Side-chain replacements in a nanobody against UPF0235 protein GX630_07605

The target is UPF0235 protein GX630_07605, from Actinomycetota: MASRKTRRATLSGDDQSPGQAEIGPAIRVGTDALLVGVRVSPSARRTVLRGLYGDRLKVAVSAPPEDNRANQALTEVLAGWLGLRREDVRIEAGHASRDKVVAFAGISEAQLRSKLARLLEADRR

The starting binder is this nanobody, numbered sequentially along its chain: QVQLQESGGGLVQPGGSLRLSCAASGDISGVVNMGWYRQSPGKQRELVATIFDDDSTNHVYSVKGRFTISRENAKNAWYLQMNSLKPEDTGVYYCHANHLRYGISWGQGTQVTVSS

Folding the sequences together gives this model.
Amino acid sequence: MASRKTRRATLSGDDQSPGQAEIGPAIRVGTDALLVGVRVSPSARRTVLRGLYGDRLKVAVSAPPEDNRANQALTEVLAGWLGLRREDVRIEAGHASRDKVVAFAGISEAQLRSKLARLLEADRR
Amino acid sequence: QVQLQESGGGLVQPGGSLRLSCAASGDISGVVNMGWYRQSPGKQRELVATIFDDDSTNHVYSVKGRFTISRENAKNAWYLQMNSLKPEDTGVYYCHANHLRYGISWGQGTQVTVSS
């Protein structure tokens, strides 16, 4: 039996229910932080939120693809958009990959989920 | 494309209060949060408090319970009420606006000095 628990680790198509439906990436609760998958496009003309890539947040950064610079740009822009301190946002995994796991401290899961949903809505306007 | 003007800084004794104000003009429709940073002598600019377009707020731990950020949407203005001030709160306070497209805009800064 293949466990298809993916319906609970990611948002599904039936999450369009009125009222409480939240558009956003999957958020995992870690020991001291919340973990979000992020797909990064380095060397973009402009740093922007690009929406979702599967259950991951999609972000373009203007920094070059060198891992350290793109990673620093990513954490800085996420901290700014979410109103967190720079040290509250760090790369947890995927330092040399476009598919990263970003850790968020100093914010509750409900707050992070709500703020990411609002950013995604603002981007569409 | 967003212009910010602060006011309200000054000299105050420990335990005193100040209220900082920031007024925004220009293309503000894409602003997703606004707030305050501060810079102490010889240190990097650090976040103090943020207010979002849904009026939720976030304060860094060192000021929680003493500072309160608020805003007036009709005036495109936000405020930092600073109570129980300590000498370590001394620095230049910058209001900021985080625009989804233009990035961060800064005010010119206002000096807050808490003297022992």
């Amino acid at each position: 039996m293949a466990s298809r628990k993916t319906r609970r680790a990611t948002l599904s198509g039936d999450d369009q229910s009125p009222g409480q439906a939240e558009i956003g990436p999957a958020i995992r609760v870690g020991t001291d932080a919340l973990l979000v998958g992020v797909r990064v496009s380095p060397s973009a003309r402009r740093t922007v939120l690009r929406g979702l890539y599967g259950d991951r947040l999609k972000v373009a950064v203007s920094a070059p693809p060198e891992d350290n610079r793109a990673n620093q740009a990513l954490t800085e822009v996420l901290a700014g958009w979410l109103g967190l301190r720079r040290e509250d946002v760090r790369i947890e995994a995927g330092h040399a990959s476009r598919d990263k796991v970003v850790a968020f401290a100093g914010i509750s899961e409900a707050q992070l989920r709500s703020k990411l949903a609002r950013l995604l809505e603002a981007d569409r306007r | 494309q967003v212009q910010l003007q602060e006011s309200g800084g000054g000299l105050v004794q420990p335990g005193g209060s100040l209220r900082l104000s920031c007024a925004a003009s220009g293309d503000i429709s894409g602003v997703v949060n606004m707030g305050w940073y501060r810079q102490s002598p010889g240190k990097q600019r650090e976040l103090v408090a943020t207010i979002f377009d849904d009026d939720s707020t976030n304060h860094v731990y060192s000021v929680k319970g003493r500072f309160t950020i608020s805003r007036e949407n009709a005036k495109n203005a936000w405020y930092l009420q600073m109570n129980s001030l300590k000498p370590e709160d001394t620095g230049v306070y910058y209001c900021h606006a985080n625009h989804l497209r233009y990035g961060i805009s800064w005010g010119q800064g206002t000096q807050v000095t808490v003297s022992s």

Every structure and outcome here comes from comparing computed predictions, and none is measured.

1. We begin with I28L, in the binder's CDR1 loop, where isoleucine makes no lasting contact with the target. The variant ranks far higher than the starting design and becomes the template, the design on which further replacements are made. Leucine makes no lasting contact either, although binder Q44 gains a hydrogen bond to target R86. The effect may be indirect, since the local contacts do not explain it.

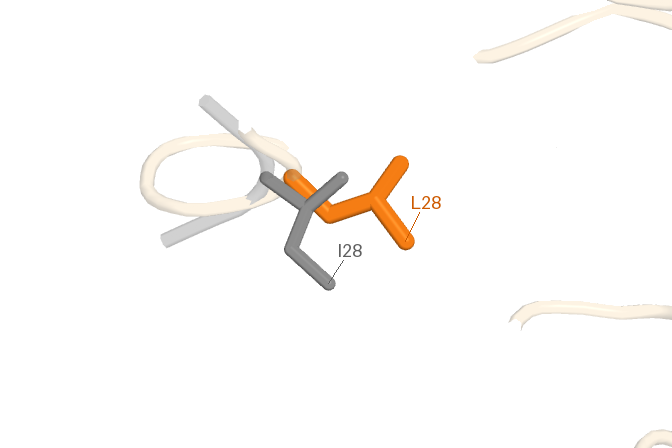
I28L, with the old side chain in gray and the new in orange; target residues, otherwise blue, are too distant to appear. These views use one predicted model apiece and draw its polar contacts as dashes; the discussion ignores those that don't recur across predictions.

2. Next is L100P in CDR3, where leucine rests against target W81, A122 and D123. This is predicted to impair binding, so leucine stays. Proline keeps W81 and touches target L119, but gives up A122 and D123. Its compact ring probably covers this stretch of target helix less well.

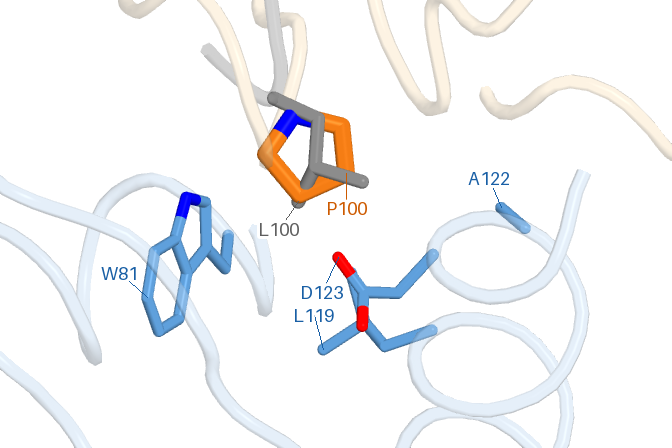
L100P beside target W81, L119, A122 and D123.

3. In CDR2, D53A replaces an aspartate that forms a salt bridge with target R118. The variant ranks lower than the template. Alanine only grazes the arginine, and the loss of charge pairing is the likely cost.

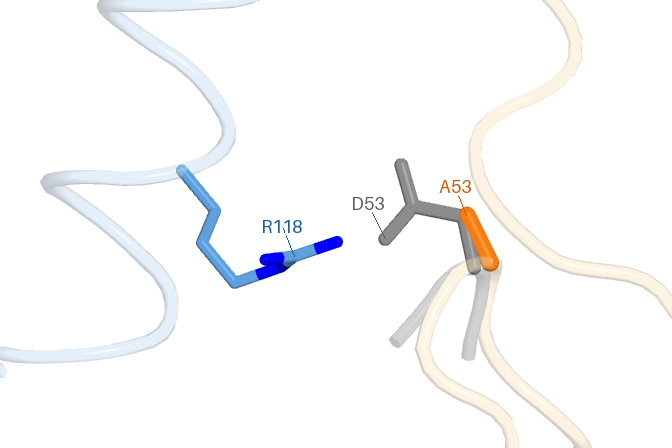
D53A with target R118.

4. F52M+D53E+D54H+S56E changes much of CDR2. In the template, F52 lies against target L82, G83 and K115, both aspartates pair with target R118, and S56 hydrogen-bonds to K115. The combination underperforms badly in silico. Methionine retains only K115, E53 has no stable partner, and E56 just brushes K115. H54 still packs against R118, with a hydrogen bond in place of the salt bridge. Reduced packing and charge pairing may both matter, but we cannot separate them here.

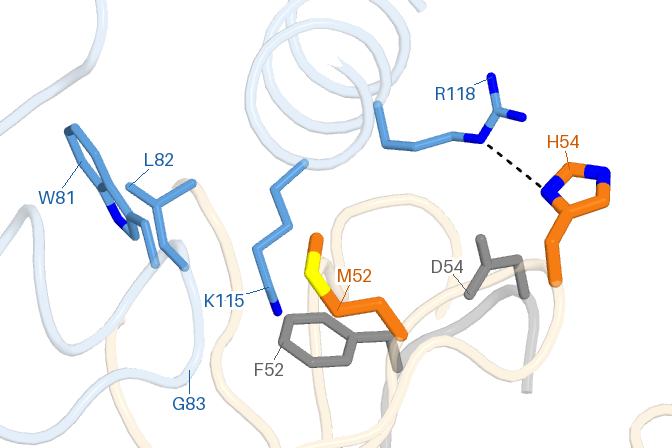
F52M and D54H among target W81, L82, G83, K115 and R118.

5. S56L exchanges the serine that hydrogen-bonds to target K115 for leucine. By the model, this variant is far less likely to bind. It cannot be placed reliably on the target, so we have no new contacts to read. A larger side chain with no hydroxyl may be a poor neighbor for the charged lysine.

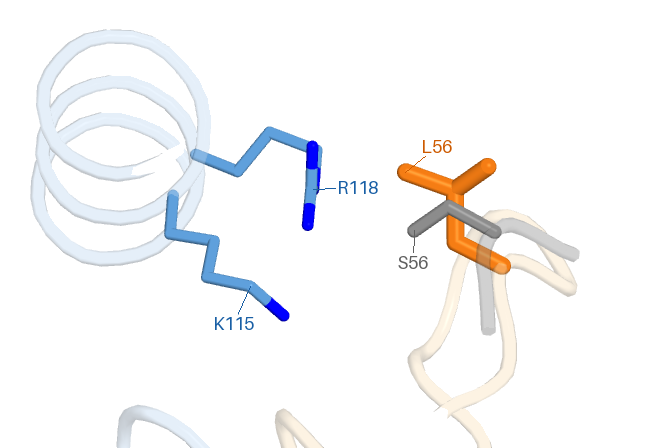
S56L near target K115 and R118.

6. F52Q puts glutamine where the binder's aromatic ring meets target L82, G83 and K115. It ranks far lower, with no dependable binding arrangement. A flexible, polar amide probably cannot stand in for a flat, nonpolar face.

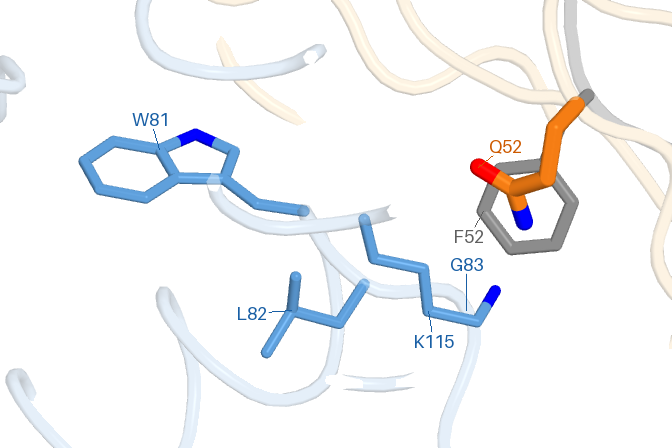
F52Q with target W81, L82, G83 and K115.

7. F52W offers a larger ring to the same patch of target L82, G83 and K115. The replacement is predicted to impair binding severely. Tryptophan keeps L82 and K115 but loses G83, whose backbone now hydrogen-bonds to binder T50. Farther away, binder R101 loses its salt bridge to target D123. The extra bulk may shift how the nanobody sits.

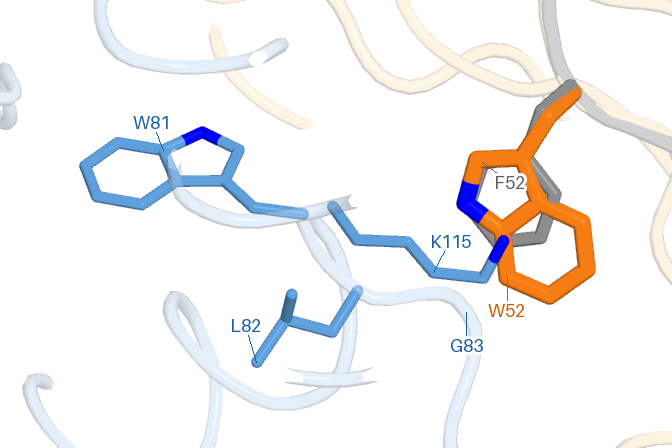
F52W alongside target W81, L82, G83 and K115.

8. N33W+F52E+L100S+R101K spans all three loops. Binder N33 hydrogen-bonds to the backbone of target G80 and W81, and F52 covers the patch around target L82. Binder L100 touches target W81, A122 and D123, while R101 engages both the backbone and the charge of D123. The variant falls far below the template in rank, and its placement is uncertain. Disturbing so many interactions is a plausible cause, with no single replacement identifiable as responsible.

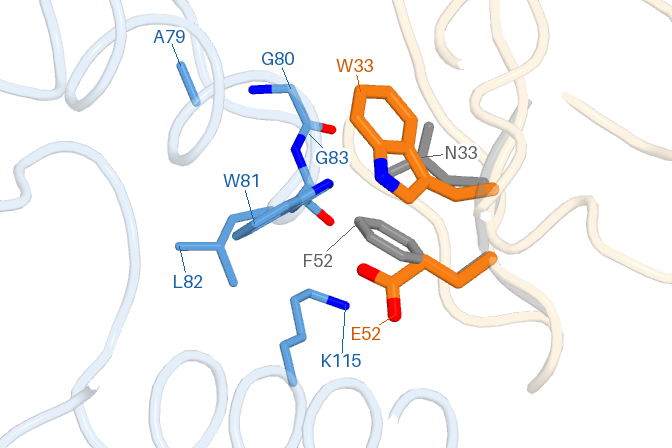
N33W and F52E, overlaid on the template's pose, with target A79, G80, W81, L82 and G83.

9. D54E lengthens an acidic binder side chain that both packs against target R118 and forms a salt bridge with it. Binding becomes much less likely, by the model. No trustworthy complex emerges. Because the charge is unchanged, the result suggests that the shorter reach of aspartate matters.

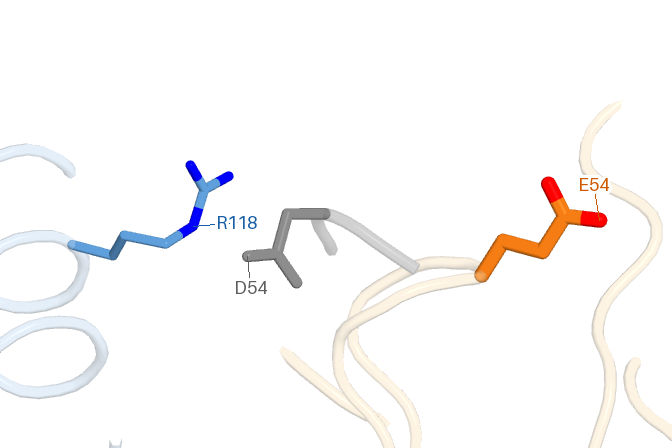
D54E, superimposed on the template's pose, with target R118.

10. Now consider F52W+D53Y+S56V+Y102F. Binder F52 sits by target L82, D53 pairs with target R118, S56 bonds to target K115, and Y102 skims target R46. In silico, the set underperforms by a wide margin and finds no reliable position. F52W was already costly alone, and removing the charge at 53 and the hydroxyl at 56 may add to that. We learn nothing separate about Y102F.

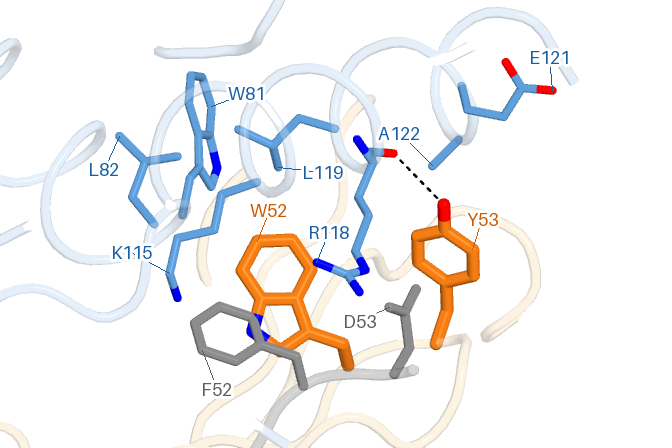
F52W and D53Y amid target W81, L82, K115, R118, L119, E121 and A122.

11. D53N turns an aspartate paired with target R118 into a neutral amide of similar shape. It ranks far lower than the template. Asparagine holds no persistent target contact, which, together with the alanine trial, points to a need for negative charge. The contacts do not explain why asparagine costs more than alanine.

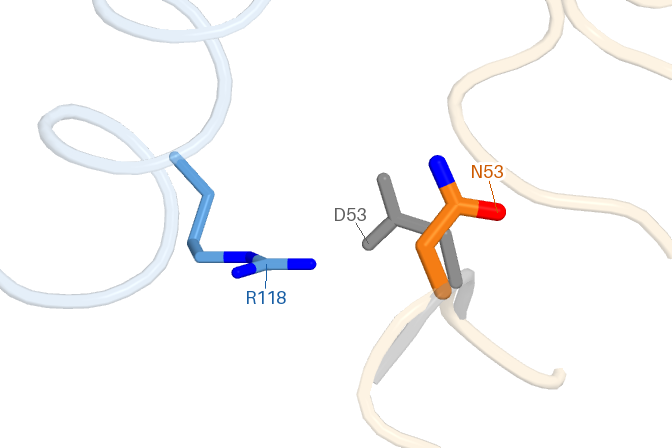
D53N and target R118.

12. Y102P replaces the CDR3 tyrosine that only skims target R46. This variant outperforms the template in silico and takes its place, carrying I28L+Y102P. Proline nestles against target T47, V77 and W81. Binder V32 also gains packing against W81 and H99 gains a backbone hydrogen bond to it, although L100 loses its packing there and the bond from Q44 to target R86 disappears. Proline restricts the backbone, and may hold the loop in a shape that suits this surface.

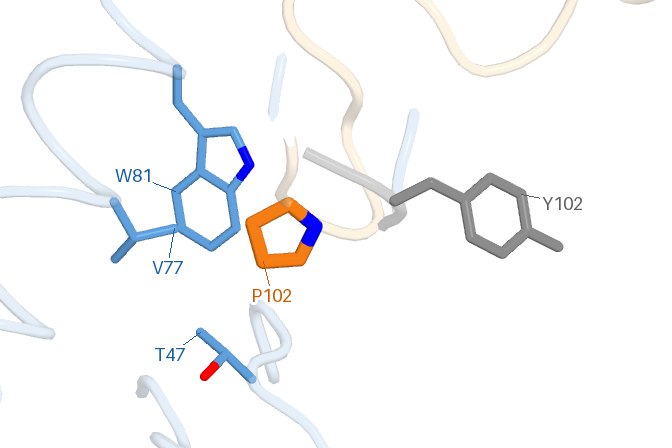
Y102P, with the previous binder laid onto the new pose, beside target T47, V77 and W81.

13. V32W+S56E+N98Q+P102Y includes a return to tyrosine at 102. Beforehand, binder V32 touches target W81 and L119, S56 bonds to target K115, N98 bonds to the backbone of target G80, and P102 meets target T47, V77 and W81. The combination is predicted to impair binding and is set aside. W32 spreads over target W81, R118, L119 and A122, and E56 forms a salt bridge with K115. However, Q98 lacks the bond to G80, Y102 lies against target R46, and binder H99 and L100 lose their backbone bonds to W81. The losses along CDR3 may outweigh the gains.

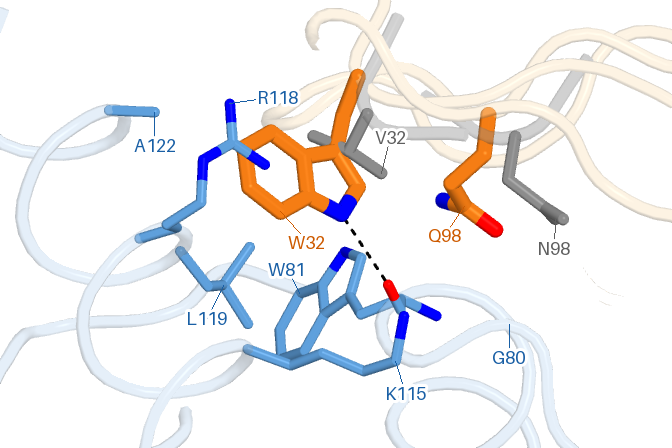
V32W and N98Q with target G80, W81, K115, R118, L119 and A122.

14. In D53L+S56L+H99N+L100K, the CDR2 positions start out paired with target R118 and K115. Binder H99 and L100 make backbone hydrogen bonds to target W81, and L100 also leans on target A122 and D123. By the model, the result is much less likely to bind. L53 loses R118, and L56 trades its bond to K115 for packing against R118. N99 preserves its backbone bond, while K100 forms a salt bridge with D123 but leaves W81 and A122. The CDR2 changes are plausible culprits, given the single replacements tried there.

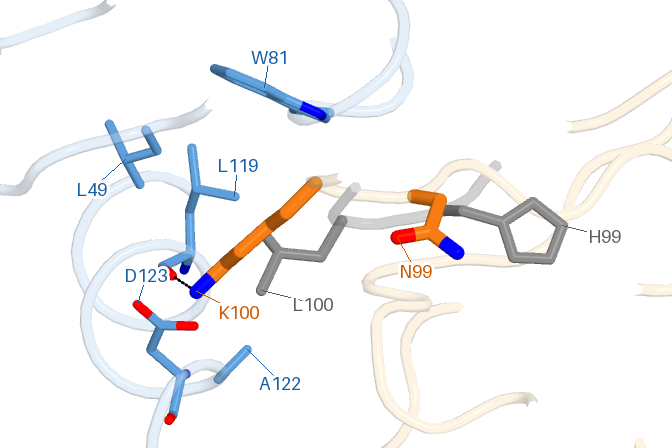
L100K and H99N near target L49, W81, L119, A122 and D123.

15. F52S puts a small polar residue in place of the ring, which in this template contacts target L82 and K115. The predicted impairment of binding is large. Serine hydrogen-bonds to K115 but no longer touches L82, suggesting that a polar bond cannot repay the lost nonpolar packing.

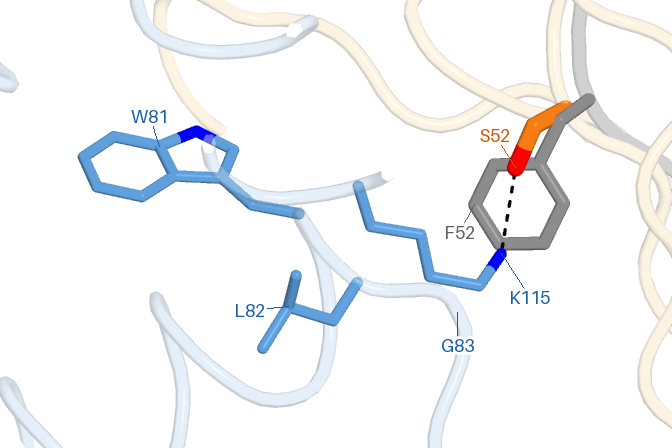
F52S facing target W81, L82, G83 and K115.

16. V31I+N98H+H99T+I104P alters CDR1 and CDR3. Binder V31 and I104 have no regular target partners, N98 packs against target G80 and bonds to its backbone, and H99 bonds through its own backbone to target W81. The variant ranks higher and becomes the template. H98 keeps the packing without the hydrogen bond, T99 keeps the backbone bond, and I31 and P104 remain without steady contacts. In the binder's framework, Q44 and the backbone of R45 gain hydrogen bonds to target R86. Binder R101 also no longer sits close to the similarly charged target R46. The added bonds and reduced repulsion could explain the gain, but no individual replacement can take the credit.

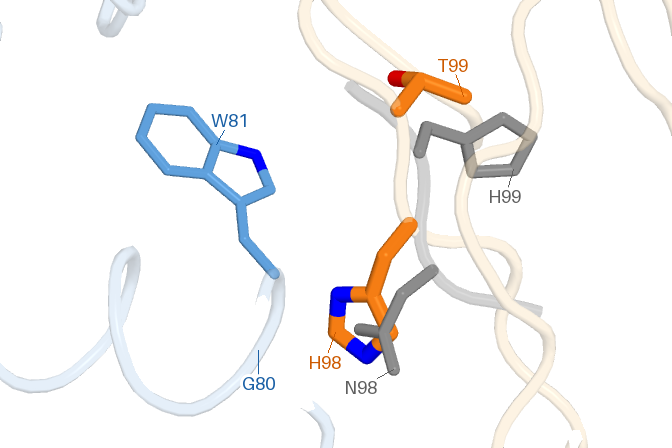
N98H and H99T next to target G80 and W81.

The best design overall carries I28L+V31I+N98H+H99T+Y102P+I104P. It ranks far higher than the starting nanobody, and its interface is predicted with confidence.

Its sequence is: QVQLQESGGGLVQPGGSLRLSCAASGDLSGIVNMGWYRQSPGKQRELVATIFDDDSTNHVYSVKGRFTISRENAKNAWYLQMNSLKPEDTGVYYCHAHTLRPGPSWGQGTQVTVSS

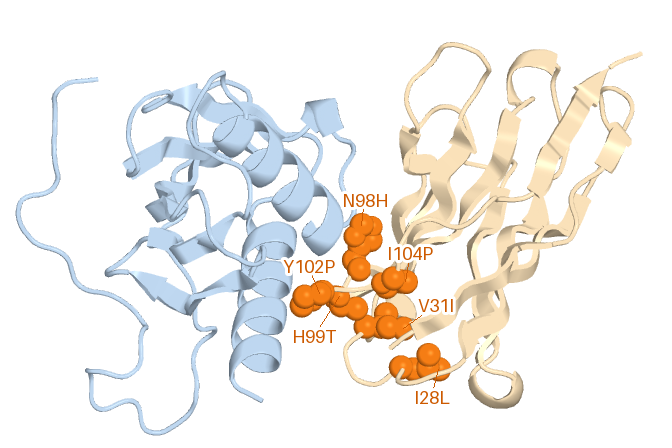
The whole final complex, with the target in pale blue, the binder in pale orange, and side chains that differ from the start as orange spheres.

So what does this target want from a binder? In CDR2, the predictions favor phenylalanine at 52, against target L82, G83 and K115, and short acidic side chains at 53 and 54, against target R118. They also favor serine over leucine at 56, although its bond to K115 is not among the final contacts.

Around target G80 and W81, the favored design makes hydrogen bonds through N33 and the backbone of residue 99. It supplies nonpolar packing through V32 and L100, with that leucine reaching target L49, W81, L119, A122 and D123. Proline is preferred to tyrosine at 102, perhaps for loop shape, since its packing partner ends up being target R46. Binder framework residues Q44, R45, L47 and V60 extend the interface along target L84 to R86.

The predictions argue against neutralizing binder D53, lengthening D54, putting proline at 100, or exchanging F52 for a polar residue or a larger ring. A new salt bridge does not rescue the combinations that sacrifice established contacts. Every predicted gain here comes from changes in CDR1 or CDR3, with the CDR2 sequence left intact.